How does a binder grip a surface where greasy side chains sit among charged ones? This site on HapK, a REDY-like protein from Actinomycetes, is mostly helical, with leucines and prolines beside acids, a glutamine and an arginine. Covering it means burying nonpolar surface while leaving polar groups with partners. Nothing here comes from a binding experiment: every structure and outcome is a computed prediction.

The target sequence: MAVSAINMFRLRPGVDAADFESFSAELDRPTCLQFDVVLDFNVYLVDDGDPAHPHVIEVMTVASWPEWEKVRDNASELRPVVSRFDELVEPGSVTTYLTRHSLLPQEI

The starting binder, a nanobody: QVQLVESGGGLVQAGGSLRLSCAASGFTGSIIIMYWYRQAPGKEREWVAAIYPRNGRTRYADSVKGRFTISRDNAKNTVYLQMNSLKPEDTAVYYCNVLDILSDVDWATYWGQGTQVTVSA

Co-folded model of the target and the binder:
């Protein structure tokens, strides 16, 4: 069953949202999306001005969480992605929720 | 040395077709994704299409869906853009772009020099 991982985190002091956005568009998203198990990967910059809130929300949808974990832990192409992520993101700030998409009809 | 060489541009009437090629050579890492971008006079460069060599997955900008097709010849390390039902607003310089992962800590993006496409009314 498809899983949407919602990651929320803060950027290190001195890191611009633009720096993270460039990393996301140029390296992170393309490298992850090359794998069949990764169905979608979207990145949202939090712009509400609250200093207690995360700076970034990521939503990665995968066809199988166990298969994604296998890829994530073994694909050498993801090593520079992890390294750059660690340079930009405040340690200990990542919160992850594993979710499923609601398939029930939604009304306005 | 890494090289990306675009070709196949030219002048075509609206409704016509062109096929662009991008020959890639000299890559030493793991090519993650190959793109086409375009830049019209006075506008910002915009993404057009992408192909992932690993799984063959393709993606398209909304403005070209159904008209353009990206494809790849693995044996020749060449990516193509088949452009059908061309419109004057498709007039632009078209660029090939590649993301290559070089090591556990290094990656690079490479751009070609571009090929001009001009679509007359």
């Amino acid at each position: 069953m498809a899983v949407s991982a919602i990651n929320m985190f803060r950027l290190r002091p001195g890191v611009d949202a633009a720096d993270f956005e460039s990393f996301s568009a140029e390296l992170d998203r393309p490298t992850c999306l090359q794998f069949d198990v990764v169905l979608d990967f979207n990145v949202y910059l939090v712009d509400d001005g609250d200093p207690a809130h995360p700076h970034v929300i990521e939503v990665m949808t995968v066809a199988s969480w166990p298969e994604w974990e296998k890829v994530r832990d073994n694909a050498s192409e993801l090593r520079p992605v992890v390294s750059r992520f660690d340079e930009l993101v405040e340690p200990g700030s990542v919160t992850t929720y594993l979710t499923r998409h609601s398939l029930l009809p939604q009304e306005i | 040395q890494v090289q990306l060489v675009e070709s196949g541009g030219g002048l075509v009437q609206a409704g016509g077709s062109l096929r662009l090629s991008c020959a890639a050579s000299g890559f030493t890492g793991s090519i993650i994704i190959m793109y086409w971008y375009r830049q019209a006079p006075g506008k910002e460069r915009e993404w057009v299409a992408a192909i992932y060599p690993r799984n063959g997955r393709t993606r398209y900008a909304d403005s070209v869906k159904g008209r353009f097709t990206i494809s790849r010849d693995n044996a020749k390390n060449t990516v193509y853009l088949q452009m059908n039902s061309l419109k004057p607003e498709d007039t632009a310089v078209y660029y090939c772009n590649v993301l290559d992962i070089l090591s556990d800590v290094d990656w690079a993006t490479y751009w070609g020099q571009g090929t001009q496409v001009t679509v007359s009314a």

Numbering runs sequentially along each chain, without an antibody scheme. All replacements are in the binder, and each variant is compared with the parent sequence, the best design up to that point.

What happens in CDR3 with valine in place of Leu99 and arginine in place of Trp107?

Prediction: The variant ranks far lower, with no reliable docking. Leu99 rests against target Leu27 and Pro30, and Trp107 against target Leu27, Pro80 and Arg84. Shortening one and charging the other probably spoils this largely nonpolar contact, though their effects cannot be separated.

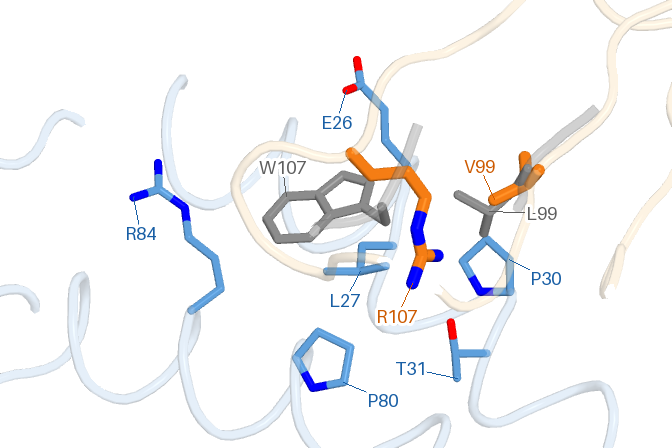
Val99 and Arg107 laid onto the parent's pose near target Leu27, Pro30, Pro80 and Arg84, with old side chains gray, new ones orange and target residues blue. Each close-up shows one of several predicted models, with close polar atoms joined by dashes; the discussion ignores those that don't recur across predictions.

How does isoleucine fare in place of Tyr52, in CDR2?

Prediction: It ranks far lower. Tyrosine covers target Pro30, Leu33 and Gln34, whereas isoleucine misses the proline. Binder Arg54 and Asn55 also lose hydrogen bonds to target Gln34 and Asp36, respectively, suggesting that the ring helps position its loop.

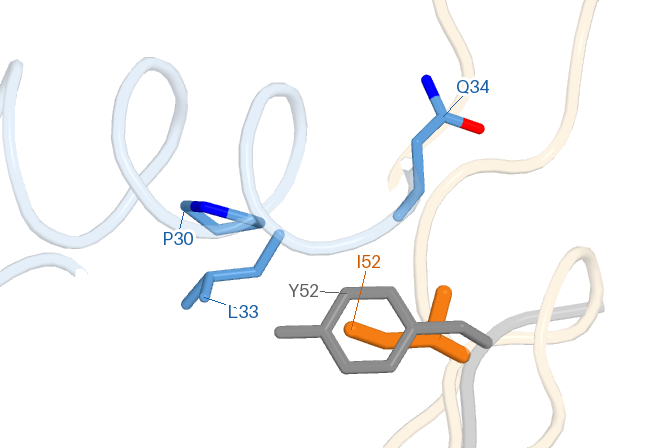
Isoleucine in place of Tyr52, with target Pro30, Leu33 and Gln34.

What about leucine in place of Tyr52, with threonine in place of Val105?

Prediction: The pair ranks far lower. Leucine also misses target Pro30, and hydrogen bonds to target Asp36 and Glu77 disappear. Position 105, in CDR3, only grazes the target with either side chain, so the missing ring is the likelier cause.

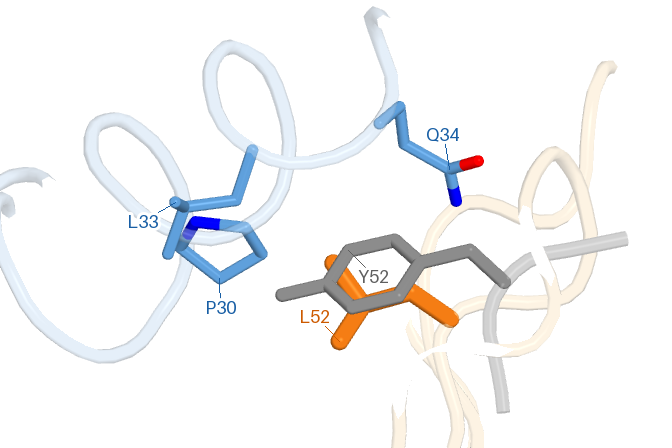
Leucine in place of Tyr52, beside target Pro30, Leu33 and Gln34.

What follows from histidine in place of Leu99 and leucine in place of Val105?

Prediction: This variant ranks far lower and finds no dependable pose. Histidine may be too polar for leucine's spot against target Leu27 and Pro30, but the added bulk at the peripheral position 105 could also matter.

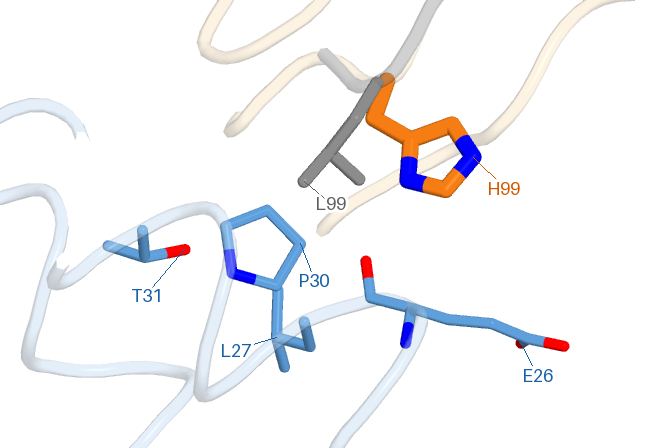
Histidine in place of Leu99, near target Leu27 and Pro30.

And phenylalanine in place of Tyr52, with asparagine in place of Leu99?

Prediction: Again the design ranks far lower, its placement uncertain. Phenylalanine keeps the ring that covers target Pro30 but drops the hydroxyl, while asparagine brings a polar amide to the contact with target Leu27. Either could be responsible.

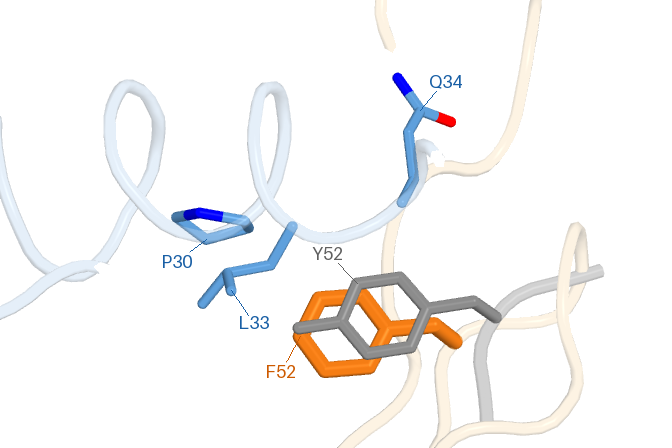
Phenylalanine in place of Tyr52, with target Pro30, Leu33 and Gln34.

How does CDR2 respond to tryptophan in place of Arg57 and histidine in place of Arg59?

Prediction: The variant ranks far lower, and no trustworthy complex emerges. Arg57 hydrogen-bonds to the backbone of target Leu33, Asp36 and Val38, which a rigid indole is unlikely to reproduce. Arg59 only brushes target Leu39, making its replacement the lesser suspect.

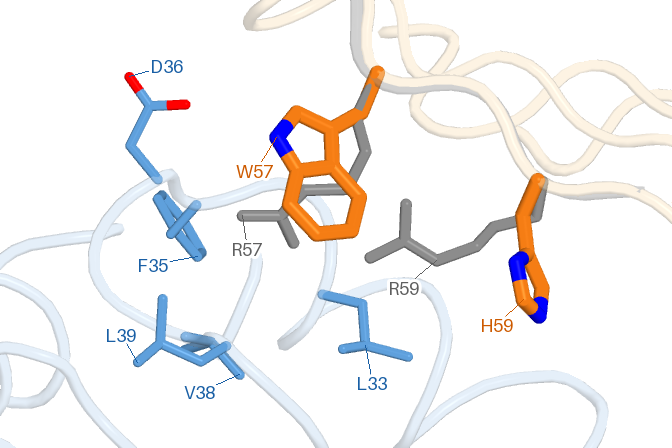
Trp57 and His59 laid onto the parent's pose near target Leu33, Asp36, Val38 and Leu39.

What comes of threonine in place of Val105 and arginine in place of Thr109?

Prediction: This variant ranks higher and becomes the parent sequence. Thr109 has no lasting target contact, but the longer arginine reaches the backbone of target Glu26 with a hydrogen bond. Thr105, like valine, skims target Pro80 and Ser83, while binder Tyr52 slips off target Pro30. The new bond plausibly explains the gain, though arginine is not tested alone.

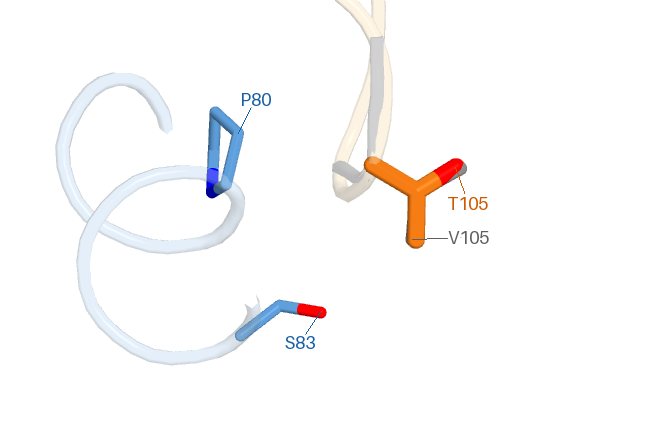
Threonine in place of Val105, near target Pro80 and Ser83.

What does tryptophan do in place of Tyr52?

Prediction: It ranks higher and is carried forward. Tryptophan keeps the packing against target Leu33 and Gln34 and adds a hydrogen bond to the backbone of target Pro30. Binder Asn55 also settles against target Gln34, and binder Ile101 against target Leu27. A broad ring with its own hydrogen-bond donor seems to suit this stretch of helix.

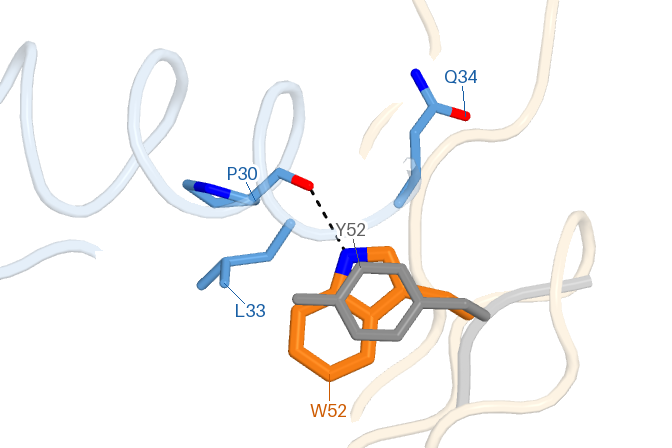
Tryptophan in place of Tyr52, with target Pro30, Leu33 and Gln34.

How does CDR1 take alanine in place of Ile33?

Prediction: The ranking is essentially unchanged, and the parent sequence stays. Alanine gives up most of isoleucine's contact with target Pro30, while binder Arg57 gains packing against target Leu33. Bulk at this position appears dispensable.

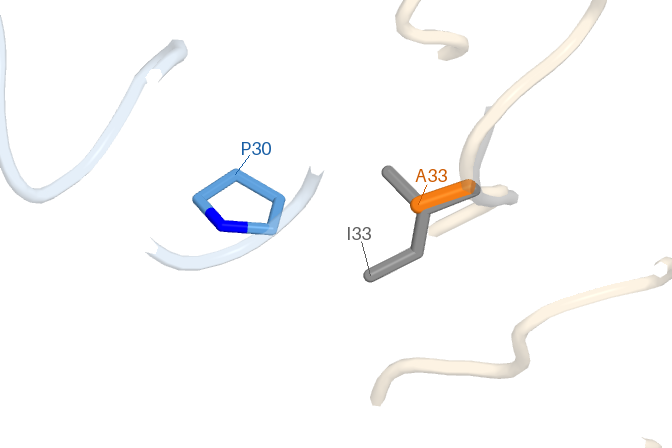
Alanine in place of Ile33, beside target Pro30.

What if alanine in place of Ile33 comes with phenylalanine in place of Tyr35?

Prediction: Together they rank far lower, without a settled pose. Alanine alone is tolerated, which points to the lost hydroxyl of binder Tyr35, at least in this combination. That tyrosine only grazes target Ala25 and Pro30, so its contacts do not explain the drop.

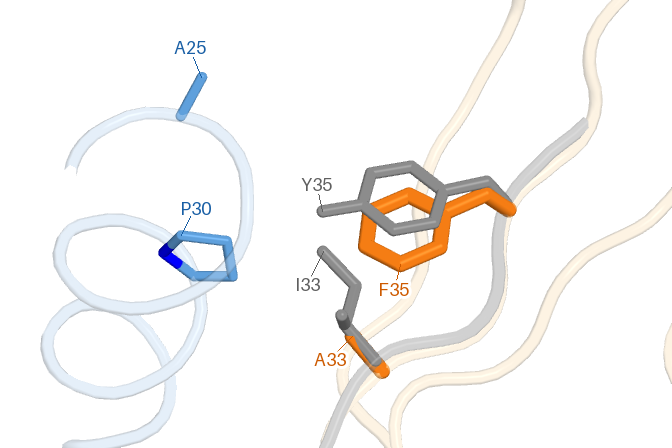
Ala33 and Phe35 of the binder laid onto the parent's pose near target Ala25 and Pro30.

What is the effect of phenylalanine in place of Trp52 and glutamine in place of Asn55?

Prediction: The result ranks far lower. Phenylalanine covers target Pro30 but cannot hydrogen-bond to its backbone. Glutamine bonds to target Gln34, yet loses asparagine's bonds to that residue's backbone and to target Asp36. Binder Arg54 also lifts off target Gln34 and Phe35. Both replacements may disturb a closely fitted loop.

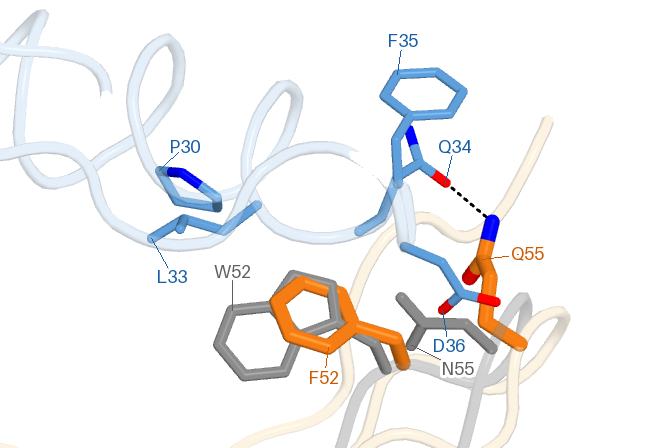
Phe52 and Gln55 in place of Trp52 and Asn55, with target Pro30, Gln34 and Asp36.

How does leucine compare in place of Ile32, in CDR1?

Prediction: It ranks far lower. Isoleucine lies against target Thr31, Gln34 and Glu77; leucine keeps Thr31 but trades the others for target Pro30. Binder Arg54 and Asn55 lose packing on target Gln34 too. The two side chains are isomers, so the position of the branch probably matters.

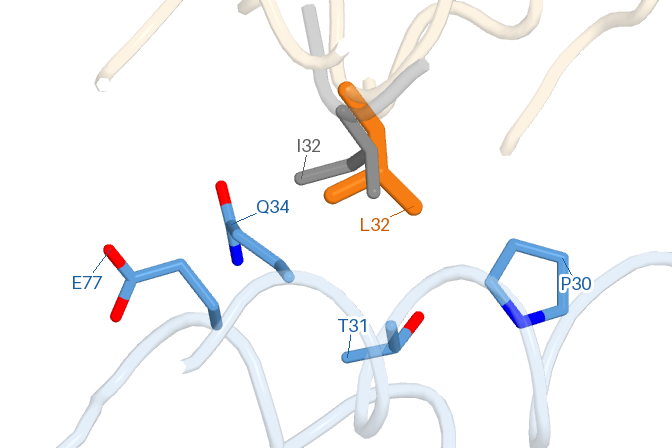
Leucine in place of Ile32, among target Pro30, Thr31, Gln34 and Glu77.

What happens with tyrosine in place of Trp52 and aspartate in place of Thr105?

Prediction: This combination ranks far lower. Tyrosine packs against target Pro30 without the backbone hydrogen bond, undoing an earlier gain. Aspartate, like threonine, only skirts target Pro80 and Ser83, so any cost of its charge is unclear.

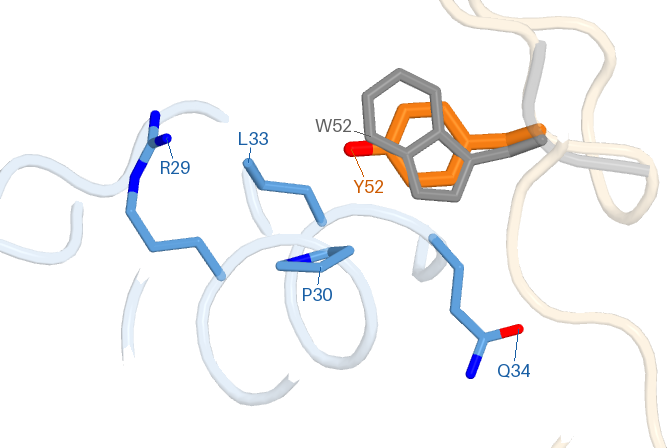
Tyrosine in place of Trp52, near target Pro30, Leu33 and Gln34.

What about lysine in place of Asn55?

Prediction: Lysine ranks lower. It forms a salt bridge with target Asp36 but gives up asparagine's packing and backbone hydrogen bond at target Gln34. The charge pair apparently does not repay the loss of a short amide that engages both residues.

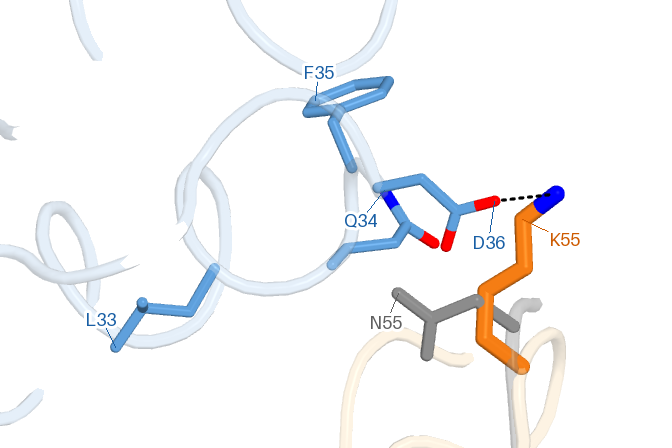
Lysine in place of Asn55, with target Gln34 and Asp36.

How does histidine fare in place of Ser30, in CDR1?

Prediction: It ranks about level, so serine stays. In the parent sequence, serine only brushes target Glu77, whereas histidine packs against it and forms a hydrogen bond. That bond may do little more than replace one to water.

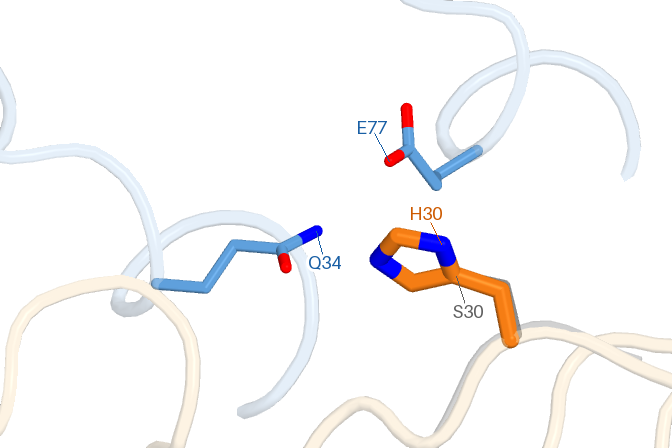
Histidine in place of Ser30, near target Gln34 and Glu77.

And isoleucine in place of Arg57?

Prediction: The variant ranks lower. Arginine hydrogen-bonds to the backbone of target Leu33 and Val38, while isoleucine merely grazes target Asp36. These backbone groups probably need a long hydrogen-bond donor, and new packing of binder Arg59 on target Leu33 does not compensate.

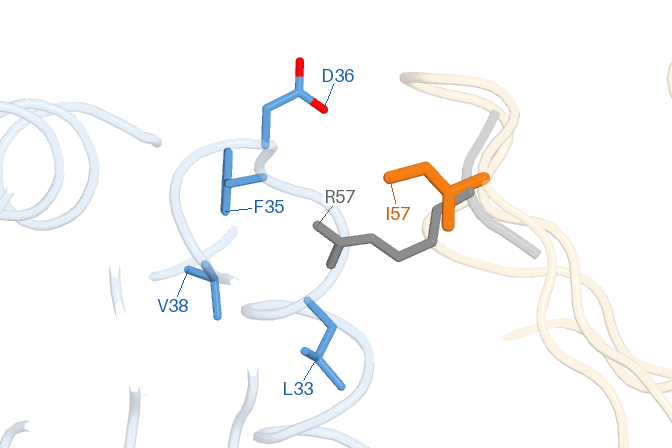
Isoleucine in place of Arg57, near target Leu33, Asp36 and Val38.

What does serine do in place of Ile101, in CDR3?

Prediction: Serine ranks far lower. Isoleucine bridges target Leu27, Thr31, Glu77 and Pro80, but serine retains only a faint touch on Glu77. Binder Ile32 and Trp107 lose contacts as well, suggesting that Ile101 both fills a hollow and supports its neighbors.

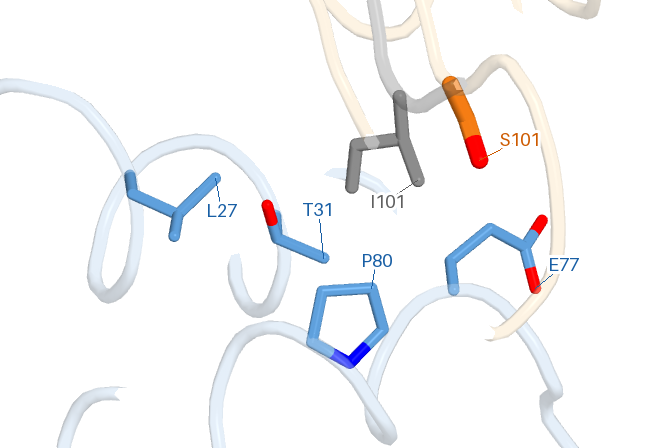
Serine in place of Ile101, among target Leu27, Thr31, Glu77 and Pro80.

What follows from methionine in place of Leu99 and serine in place of Asp100?

Prediction: The pair ranks higher and is kept. Methionine preserves the nonpolar contact with target Leu27, and neither residue at position 100 holds a steady target contact. Elsewhere, binder Arg109 gains a salt bridge with target Glu26, binder Arg57 packs on target Leu33, and binder Arg59 no longer sits near the like-charged target Arg29. Removing aspartate may free Arg109 to pair with the target, but neither replacement is isolated.

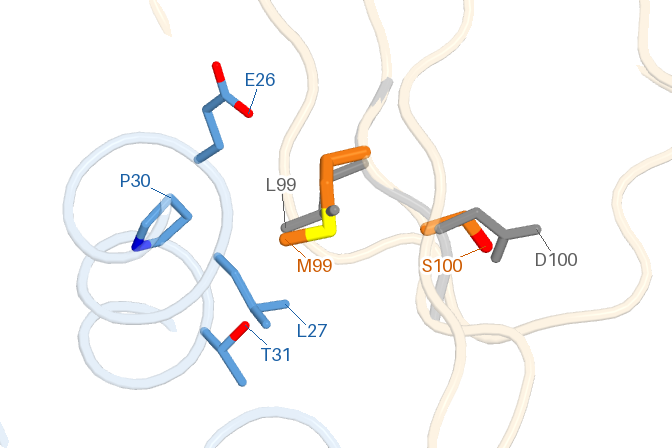
Met99 and Ser100 in place of Leu99 and Asp100, near target Glu26, Leu27, Pro30 and Thr31.

The best design carries Trp52, Met99, Ser100, Thr105 and Arg109. It ranks far higher than the start, with a confidently modelled interface.

Its sequence: QVQLVESGGGLVQAGGSLRLSCAASGFTGSIIIMYWYRQAPGKEREWVAAIWPRNGRTRYADSVKGRFTISRDNAKNTVYLQMNSLKPEDTAVYYCNVMSILSDTDWARYWGQGTQVTVSA

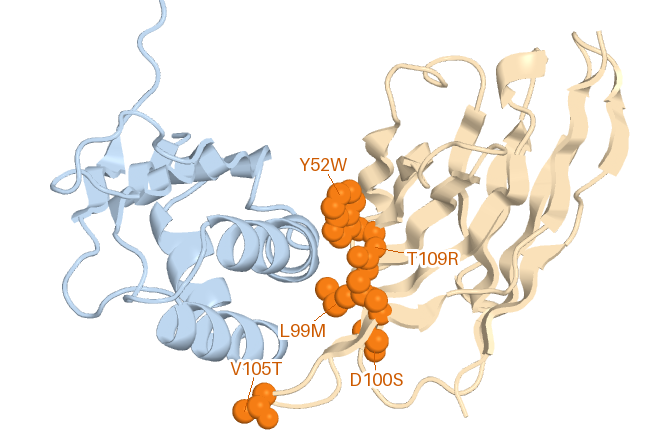
The final complex, with the target pale blue, the binder pale orange and side chains that differ from the start as orange spheres.

What, then, does this target want from a binder?

The predictions favor nonpolar cover around target Leu27, Thr31 and Pro80, supplied by binder Ile32, Ile101 and Trp107, with methionine or leucine at 99. In CDR2 they favor tryptophan at 52 against target Pro30, asparagine at 55 between target Gln34 and Asp36, and arginine at 57 reaching the target backbone. Complementary charges complete the modelled interface: binder Arg109 with target Glu26 and, though never varied, binder Arg54 with target Glu77 and binder Asp104 with target Arg79.

Binder positions 30 and 33 tolerate the replacements tried singly. The predictions argue against aliphatic side chains at 52 or 57, leucine at 32, serine at 101 and longer side chains at 55. Less certainly, since the evidence comes from paired replacements, they discourage short or polar residues at 99, arginine at 107 and removal of the hydroxyl from binder Tyr35.